Our starting design is a 66-residue helical minibinder, and its target is a bacterial SUF system NifU family Fe-S cluster assembly protein.

Here is the target: MSTGMDDLYREVILDHHRRPRGSSALAHPDAEAAGKNPSCGDELTLQLACDGDRIREAGVVTRGCAIATASGSILAELVVGRTLDEARRLADAFRAVLHDPEGELPDDLAPGDLDALLGVRRFPMRVKCAVLPWITLNEAVAARTEGRVAAETTTEA

And here is the binder: MTVFELVEKYEEEVPARNFREAYRRFENGSEEGYEEAIETLSFIYYMNRDERAVKYIKEIKRKHDQ

Here is the predicted structure of the unmutated complex.
């Protein structure tokens, strides 16, 4: 029997899939990266517009499964207003918890709807879908720090 | 309804071509293809509670065990 939390988490995922936040390309991005998941064919482009080191706007355009789309939508919602370093720390924490079946996201990172994606830990191929926007974010942040435009990354080690 | 028609019903959640490829590899003896096909149907059940996914999981497991 599923718990009420599982039902709520599925509804959060479906909401982000059906009404994705930040689903349009930015007119004047300050950083961008592309991400690919060769295992399922998911692809996305992530763009950031920044005021100094603080993210003002995020665009995540996804082609892929519902988990990739929902994860990108949650990312776009959560990173606006954060510094690049804060966004990277959130991404690192999310990636780590997806490989720890008993792990939790730290409350002080204010993970919001990202908690809904922890249920995908049961499905290894969906873990790659969930992580794809976040590794792409880390590449966009790294490229901006290095003075580069456009970066590319993959879920394959 | 076939397993392929079921997966097509949920195309927007998991692209049906991924399942077709996994199933083809399973038919050719791939353990990885088998595992991917089972996971896709398990995920469809997780998201949608469609009992037909359970039916097809059992059928694929039977074929694999033969």
């Amino acid at each position: 029997m599923s718990t009420g939390m599982d039902d709520l988490y599925r509804e959060v995922i479906l909401d982000h899939h059906r009404r994705p936040r930040g689903s349009s390309a930015l007119a004047h991005p300050d950083a961008e990266a592309a991400g690919k998941n060769p295992s399922c064919g998911d692809e996305l482009t992530l763009q950031l517009a920044c005021d100094g080191d603080r993210i003002r706007e995020a665009g995540v355009v996804t082609r892929g499964c519902a988990i990739a789309t929902a994860s990108g939508s949650i990312l776009a919602e959560l990173v606006v207003g954060r510094t690049l370093d804060e966004a990277r720390r959130l991404a690192d924490a999310f990636r780590a918890v997806l490989h720890d079946p008993e792990g939790e996201l730290p409350d002080d990172l204010a993970p919001g709807d990202l908690d809904a994606l922890l249920g995908v830990r049961r499905f290894p191929m969906r873990v790659k879908c969930a992580v794809l926007p976040w590794i792409t974010l880390n590449e966009a942040v790294a490229a901006r720090t290095e003075g580069r435009v456009a970066a590319e990354t993959t879920t394959e080690a | 309804m076939t397993v392929f028609e079921l997966v097509e019903k949920y195309e927007e959640e998991v692209p049906a071509r991924n399942f077709r490829e996994a199933y083809r590899r399973f038919e050719n003896g791939s353990e990885e293809g088998y595992e991917e096909a089972i996971e896709t149907l398990s995920f469809i059940y997780y998201m949608n509670r469609d009992e037909r996914a359970v039916k097809y999981i059992k059928e694929i497991k039977r074929k694999h065990d033969q």

Every structure and outcome we discuss is a model's prediction, untested by experiment.

The binder rests mainly on two helices. From helix 2, Glu13 lies against target Ala66, their backbones hydrogen-bonded; Pro15 meets target Cys65; and Asn18 hydrogen-bonds to the backbone of target Cys40.

Helix 3 covers a greasier patch. Its Glu36 leans on target Met125, while Glu39 lies along target Phe123, Pro124 and Met125, hydrogen-bonding to the methionine's backbone. Binder Phe43 nestles among target Ile67, Phe123 and Arg126, Tyr46 also touches that Phe123, and Met47 reaches target Leu14. Just beyond, binder Arg49 sits near another positive charge, target Arg10.

## Step 1

The binder bearing p.Glu12Lys + p.Glu39Asp + p.Phe43Tyr + p.Tyr46Phe is predicted to stick to the target less well than the starting design.

The shorter Asp39 gains a salt bridge to target Arg126 but lets go of target Pro124, and binder Pro15 leaves target Cys65. Tyr43 keeps the old ring's neighbors, while Phe46 adds target Arg10. With gains beside losses, the contacts single out no cause.

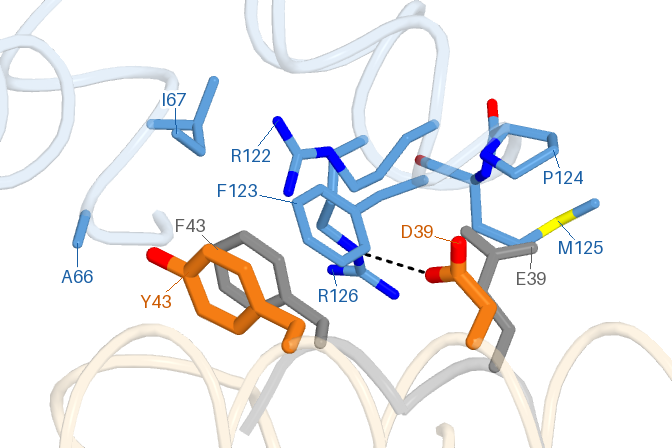
Binder p.Glu39Asp + p.Phe43Tyr near target Phe123, Met125 and Arg126, with old side chains gray, new ones orange and target residues blue. Each close-up shows one of several predicted models, with close polar atoms joined by dashes; the discussion ignores those that don't recur across predictions.

## Step 2

Next, p.Glu12Thr + p.Ser42Asn: for predicted binding, probably a wash.

In the binder's loop, Glu12 only grazes the target, whereas Thr12 makes a backbone hydrogen bond to target His17. Asn42, like the serine, merely brushes target Phe123. Both positions seem to accept a modest polar swap, and we keep the starting design.

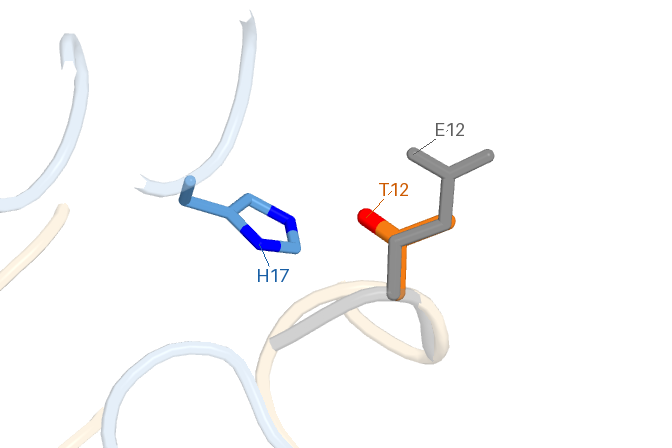
Binder p.Glu12Thr beside target His17.

## Step 3

For p.Glu13Gln + p.Glu39Asp, the computed effect on binding is about neutral.

Gln13 keeps the backbone-to-backbone bond with target Ala66, which needs no side-chain charge. Asp39 loses target Pro124 but still bonds to the backbone of target Met125, so a shorter acid appears adequate here. Neither substitution is carried forward.

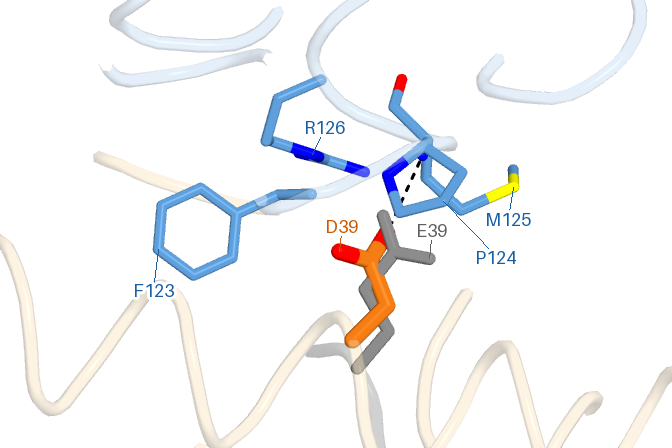
Binder p.Glu39Asp with target Phe123, Pro124, Met125 and Arg126.

## Step 4

Set p.Glu12Gln + p.Asn18Asp + p.Glu36Ala + p.Tyr46Gln against the best design so far, and the predicted binding advantage goes heavily to the existing design.

The variant cannot be placed reliably, so we reason from what it gives up: the Asn18 amide at target Cys40, the reach of Glu36 toward target Met125, and the Tyr46 ring against target Phe123. Both helices may lose support at once.

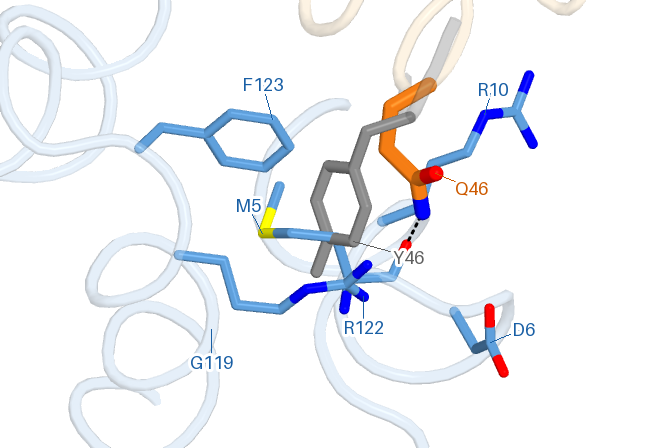
Binder p.Tyr46Gln near target Arg10, Arg122 and Phe123.

## Step 5

In this binder, p.Glu12Lys + p.Val14Leu + p.Asn18Asp + p.Tyr46His reduces predicted binding.

His46 still rests on target Phe123, and Lys12 and Leu14 remain marginal. Asp18, however, loses its hold on target Cys40. Asparagine can donate a hydrogen bond to a backbone carbonyl and aspartate ordinarily cannot, which is a plausible explanation, though the substitution is not isolated.

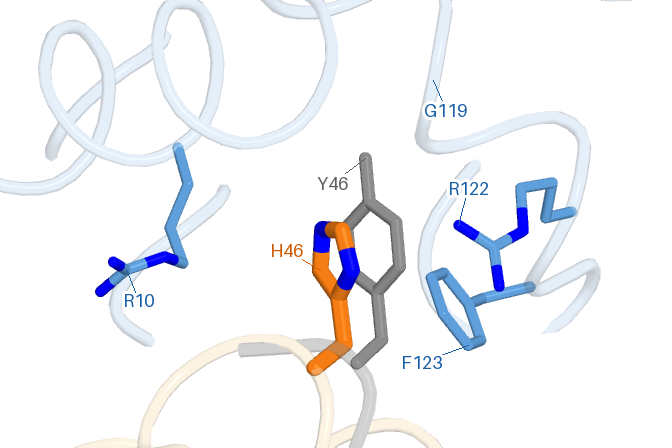
Binder p.Tyr46His among target Arg10, Gly119, Arg122 and Phe123.

## Step 6

The binder bearing p.Val14Asn + p.Lys55Glu is predicted to stick better than the best design so far.

Val14 skims target Cys65 and Arg126, while the polar Asn14 skims target Cys40 instead. Position 55, in helix 4, has no lasting contact either way. The larger changes occur elsewhere: binder Glu11 gains a salt bridge to target Arg126, and binder Met47 meets target Arg10. Meanwhile, binder Glu13 releases target Ala66, and binder Asn18 now bonds to the target backbone at Ser39 rather than Cys40.

The binder seems to settle differently, although we cannot say which substitution is responsible. We carry both forward.

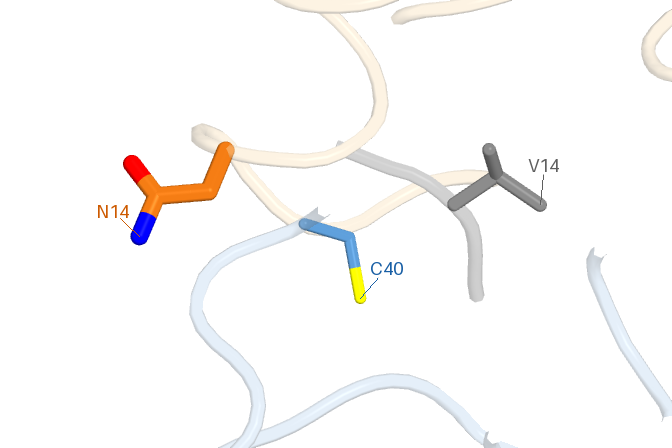
Binder p.Val14Asn beside target Cys40, with the old binder laid onto the new pose.

## Step 7

Now p.Pro15Asp + p.Ser42Leu + p.Phe43Ser + p.Asn48Ser: probably a severe impairment of modelled binding, relative to our new best design so far.

No dependable pose emerges. Binder Pro15, Ser42 and Asn48 make only glancing contacts beforehand, but Phe43 sits against target Ile67, Phe123 and Arg126. A small, polar serine would leave that space unfilled, making it the leading suspect.

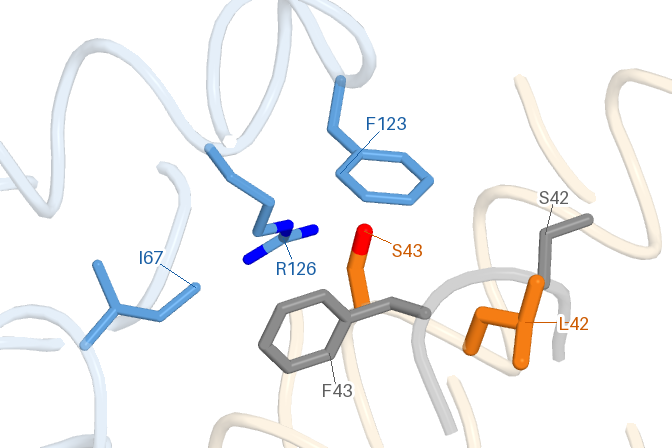
Binder p.Ser42Leu + p.Phe43Ser with target Ile67, Phe123 and Arg126.

## Step 8

For p.Asn14Tyr + p.Glu36Ala + p.Ser42Pro + p.Phe43Arg, the predicted effect is strongly unfavorable for binding.

The new contacts are uncertain, but chemistry suggests several problems. Arg43 brings charge toward target Ile67 and Phe123, Pro42 may distort helix 3, Ala36 offers target Met125 less surface, and Tyr14 adds bulk near target Cys40.

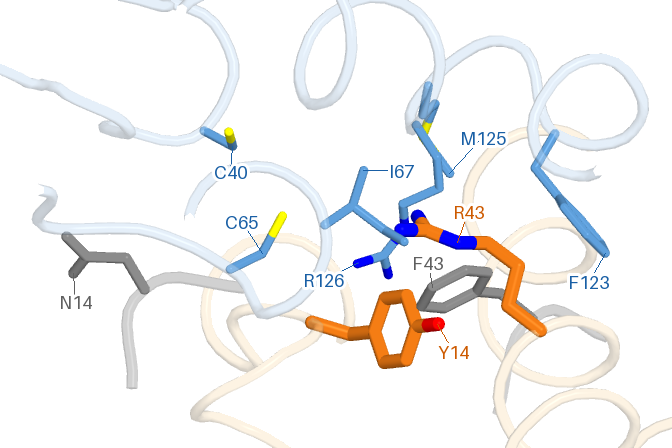
Binder p.Asn14Tyr + p.Phe43Arg, laid onto the earlier design's pose, near target Cys40, Ile67 and Phe123.

## Step 9

Compare p.Pro15Lys + p.Glu39Tyr + p.Phe43Met + p.Arg49Gln with the best design so far, and the variant trails far behind in predicted binding.

It finds no convincing seat. Methionine is hydrophobic but lacks the flat face of Phe43, and Tyr39 replaces the acid bonded to the backbone of target Met125. Neutral Gln49 also cannot keep the salt bridge that Arg49 now makes with target Asp7.

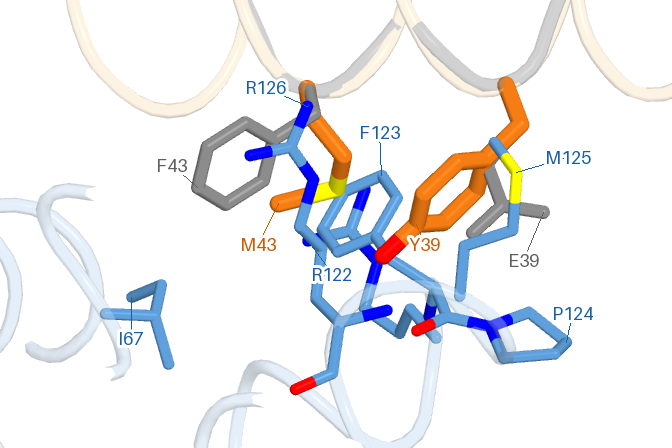
Binder p.Glu39Tyr + p.Phe43Met, overlaid on the earlier design's pose, near target Ile67, Phe123 and Met125.

## Step 10

Here, p.Asn18Leu + p.Glu39Phe + p.Phe43Arg + p.Met47Gln sharply reduces computed binding.

Binder positions 18 and 39, which hydrogen-bond to the target backbone, become greasy. Conversely, Phe43 becomes charged, and Met47, which lies on target Arg10, Ile13 and Leu14, becomes polar. The chemistry looks mismatched in both directions, though we have no trustworthy pose to check.

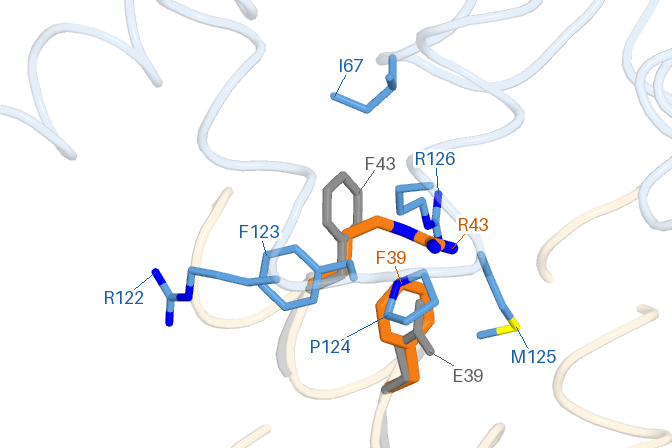
Binder p.Glu39Phe + p.Phe43Arg, laid onto the earlier design's pose, with target Ile67, Phe123 and Met125.

## Step 11

The binder bearing p.Glu11Met + p.Ala37Leu is expected to hold the target less well than the best design so far.

Uncharged Met11 only brushes target Arg126, where glutamate forms a salt bridge. Binder position 37 has no steady contact before or after, and a new touch between binder Asn14 and target Gly41 does not compensate. The lost charge pair is the likeliest cause.

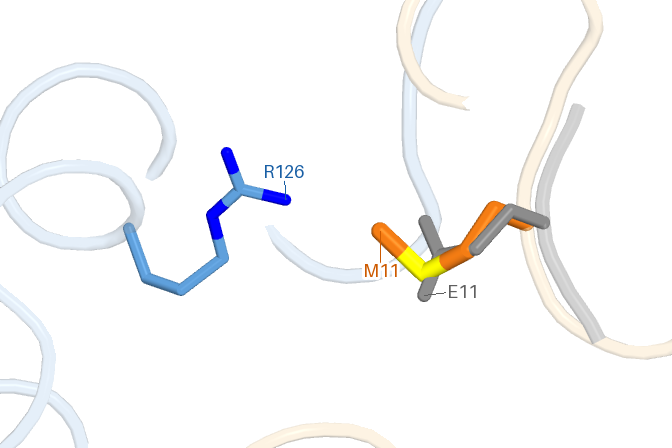
Binder p.Glu11Met beside target Arg126.

## Step 12

Take p.Glu11Arg + p.Asn18Gly: probably a major setback for predicted binding.

The placement becomes unreliable. Arg11 would face target Arg126 with a like charge, turning attraction into repulsion. Gly18 has no side chain to offer the backbone of target Ser39 and may loosen helix 2. Either could contribute.

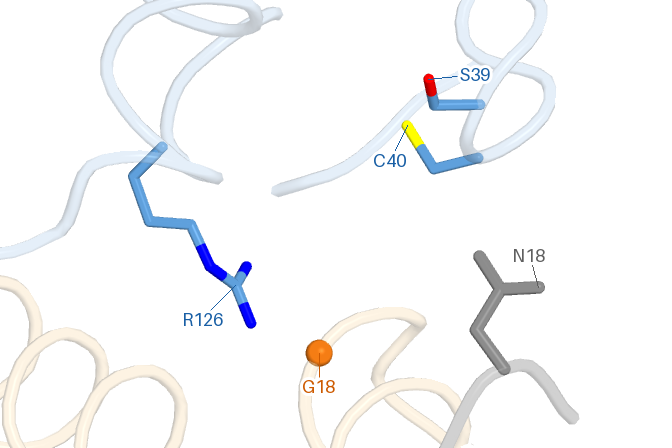
Binder p.Asn18Gly, overlaid on the earlier design's pose, with target Ser39, Cys40 and Arg126.

## Step 13

For p.Asn14Lys + p.Glu36Asp + p.Glu39Asp + p.Ser42Pro, the modelled effect on binding is very unfavorable.

Both binder acids beside target Met125 become shorter, and no clear pose survives. Asp39 is tolerated in step 3, so suspicion falls more on its companions: Asp36, a helix-breaking Pro42, and a long, charged Lys14 near target Cys40.

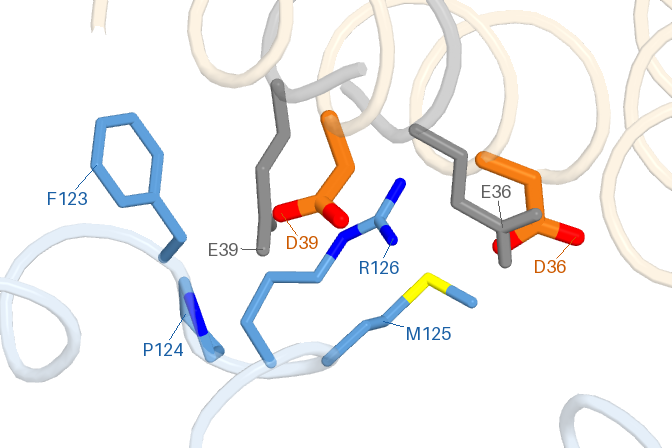
Binder p.Glu36Asp + p.Glu39Asp by target Phe123, Pro124, Met125 and Arg126.

## Step 14

Weigh p.Glu12Arg + p.Phe43Leu against the best design so far, and predicted binding favors the existing design by a wide margin.

The variant's position is unresolved. Leucine stays greasy, but may not span target Ile67, Phe123 and Arg126 as a ring does. Binder Glu12 only grazes target Glu-free loop residue Gly64, yet reversing its charge near an arginine-rich site could also matter.

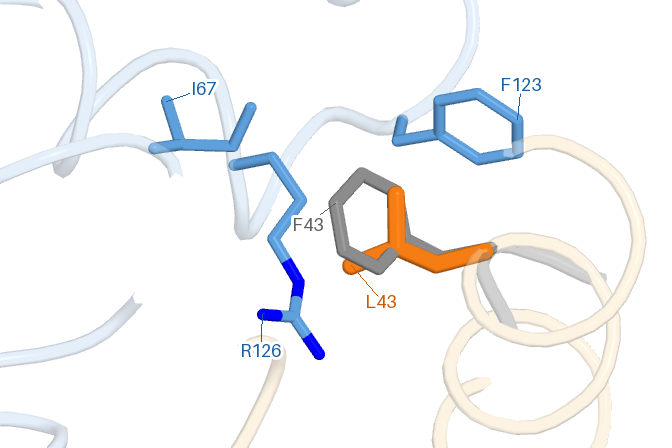
Binder p.Phe43Leu, laid onto the earlier design's pose, among target Ile67, Phe123 and Arg126.

## Step 15

In this binder, p.Glu36Asp + p.Phe43Tyr greatly weakens predicted binding.

Two conservative changes leave no reliable pose. Asp36 may fall short of target Met125, and the Tyr43 hydroxyl may fit poorly near target Ile67. Remember, though, that Tyr43 keeps its contacts in step 1, a milder loss, so we cannot blame the hydroxyl alone.

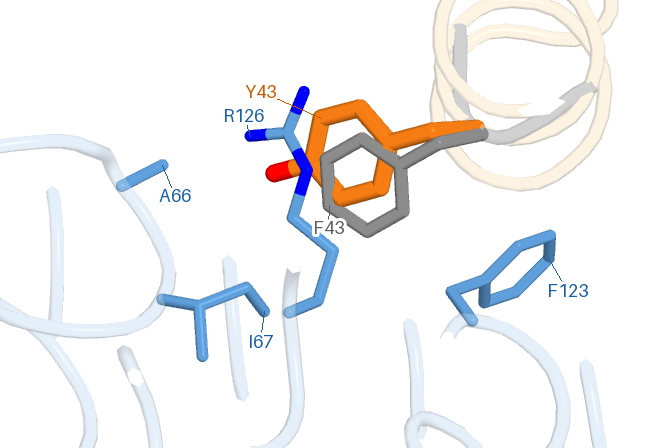
Binder p.Phe43Tyr, overlaid on the earlier design's pose, near target Ala66, Ile67, Phe123 and Arg126.

## Step 16

The binder bearing p.Glu11Asp + p.Phe43Gln is predicted to stick far less well than the best design so far.

Both original residues touch target Arg126. Asp11 keeps the charge with less reach, while Gln43 trades a hydrophobic ring for a polar amide. They may weaken that shared hold, but the new arrangement is too uncertain to tell.

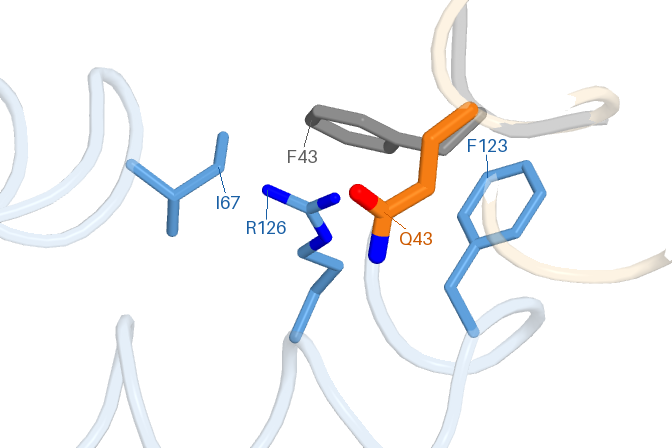
Binder p.Phe43Gln, laid onto the earlier design's pose, with target Ile67, Phe123 and Arg126.

## Step 17

Consider p.Glu36Pro + p.Asn48Leu: probably a large impairment of computed binding.

We get no credible placement. Proline removes the long side chain resting on target Met125 and, lacking a backbone amide hydrogen, may disturb helix 3. Binder Asn48 only skims target Arg10, so its replacement seems the lesser suspect.

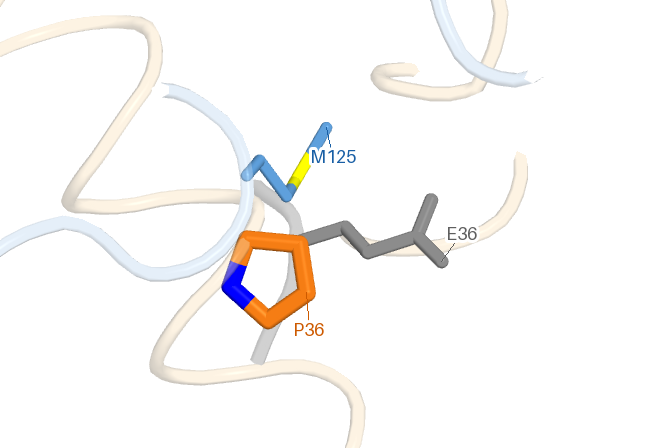
Binder p.Glu36Pro beside target Met125.

## Step 18

For p.Glu12Thr + p.Pro15Asp + p.Ser30Asp + p.Ser42Asn, the predicted effect is favorable for binding.

Thr12 settles against target Cys65, where Glu12 only grazes target Gly64. Asp15 exchanges proline's faint contact with that cysteine for a salt bridge to target Arg126, joining binder Glu11. Asp30 makes no steady contact, Asn42 still just brushes target Phe123, and binder Met47 stops resting against target Arg10.

The added charge pair is an attractive explanation, since Thr12 and Asn42 together are neutral in step 2. But that is a different background, and Asp15 does not rescue step 7, so the credit stays shared. We carry all four forward.

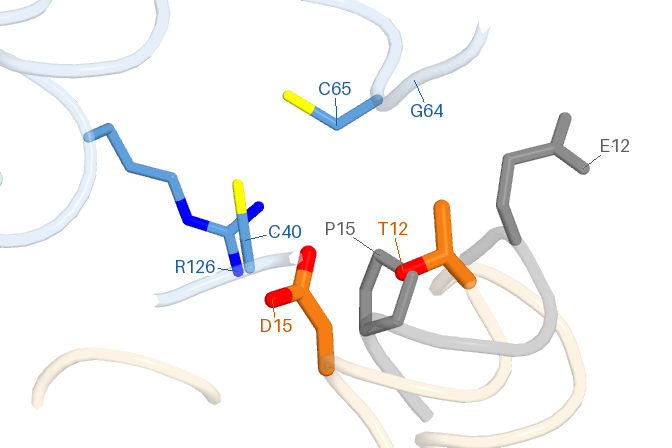
Binder p.Glu12Thr + p.Pro15Asp with target Cys40, Gly64, Cys65 and Arg126.

## Step 19

Put p.Glu11Asp + p.Asn14Arg + p.Glu36Tyr + p.Glu39Leu against this updated best design so far, and the variant is at a large disadvantage in predicted binding.

Binder Asn14 by now hydrogen-bonds to the backbone of target Cys40, a fit that arginine may be too long for. Leu39 cannot replace glutamate's bond to the backbone of target Met125, Tyr36 adds bulk nearby, and Asp11 shortens the reach toward target Arg126. Without a secure pose, these remain possibilities.

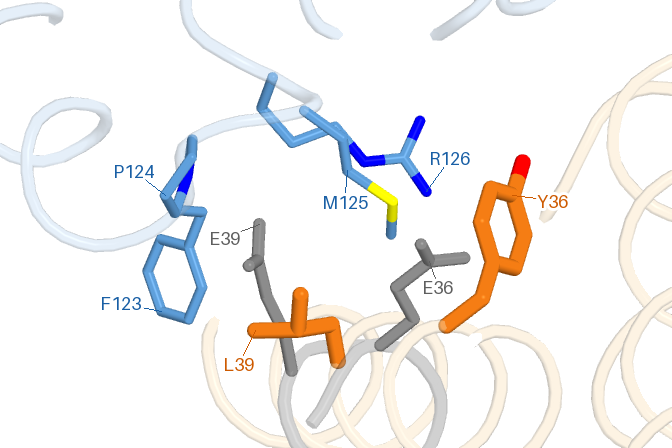
Binder p.Glu36Tyr + p.Glu39Leu by target Phe123, Pro124, Met125 and Arg126.

## What this target wants

The best design overall comes from step 18 and is predicted to bind far better than the start, with a confidently modelled interface. It carries p.Glu12Thr + p.Val14Asn + p.Pro15Asp + p.Ser30Asp + p.Ser42Asn + p.Lys55Glu.

Here is its sequence: MTVFELVEKYETENDARNFREAYRRFENGDEEGYEEAIETLNFIYYMNRDERAVEYIKEIKRKHDQ

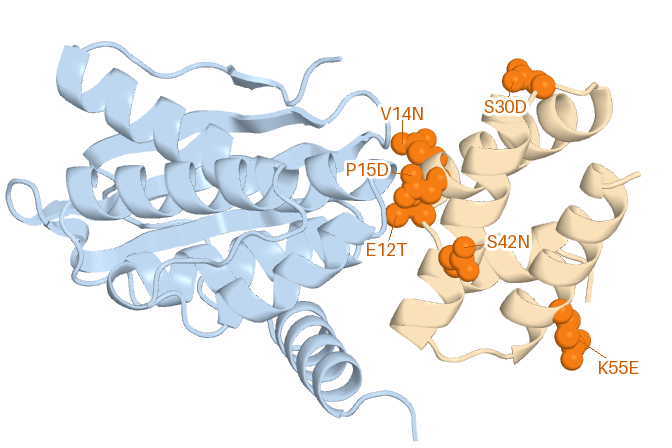
The whole final complex, with the target pale blue, the binder pale orange and side chains that differ from the start as orange spheres.

Because the substitutions always come in groups, our lessons are inferences. First, the predictions favor a hydrophobic center on helix 3: Phe43 against target Ile67, Phe123 and Arg126, supported by Tyr46 on target Phe123 and Met47 on target Ile13 and Leu14. Every variant replacing Phe43 fares worse.

Second, they favor complementary charges, with acids at binder positions 11 and 15 pairing with target Arg126, and binder Arg49 pairing with target Asp7.

Third, they favor polar side chains that reach the target's backbone: binder Asn14 to target Cys40, binder Asn18 to target Ser39, and an acid at binder position 39 to target Met125. Alongside these, binder Glu36 rests on that methionine, and the small Thr12 fits against target Cys65.

The predictions argue against prolines in helix 3, bulky hydrophobic residues at binder position 39, positive charges at binder positions 11 and 12, and giving up the binder's Asn18, Glu36 or Phe43.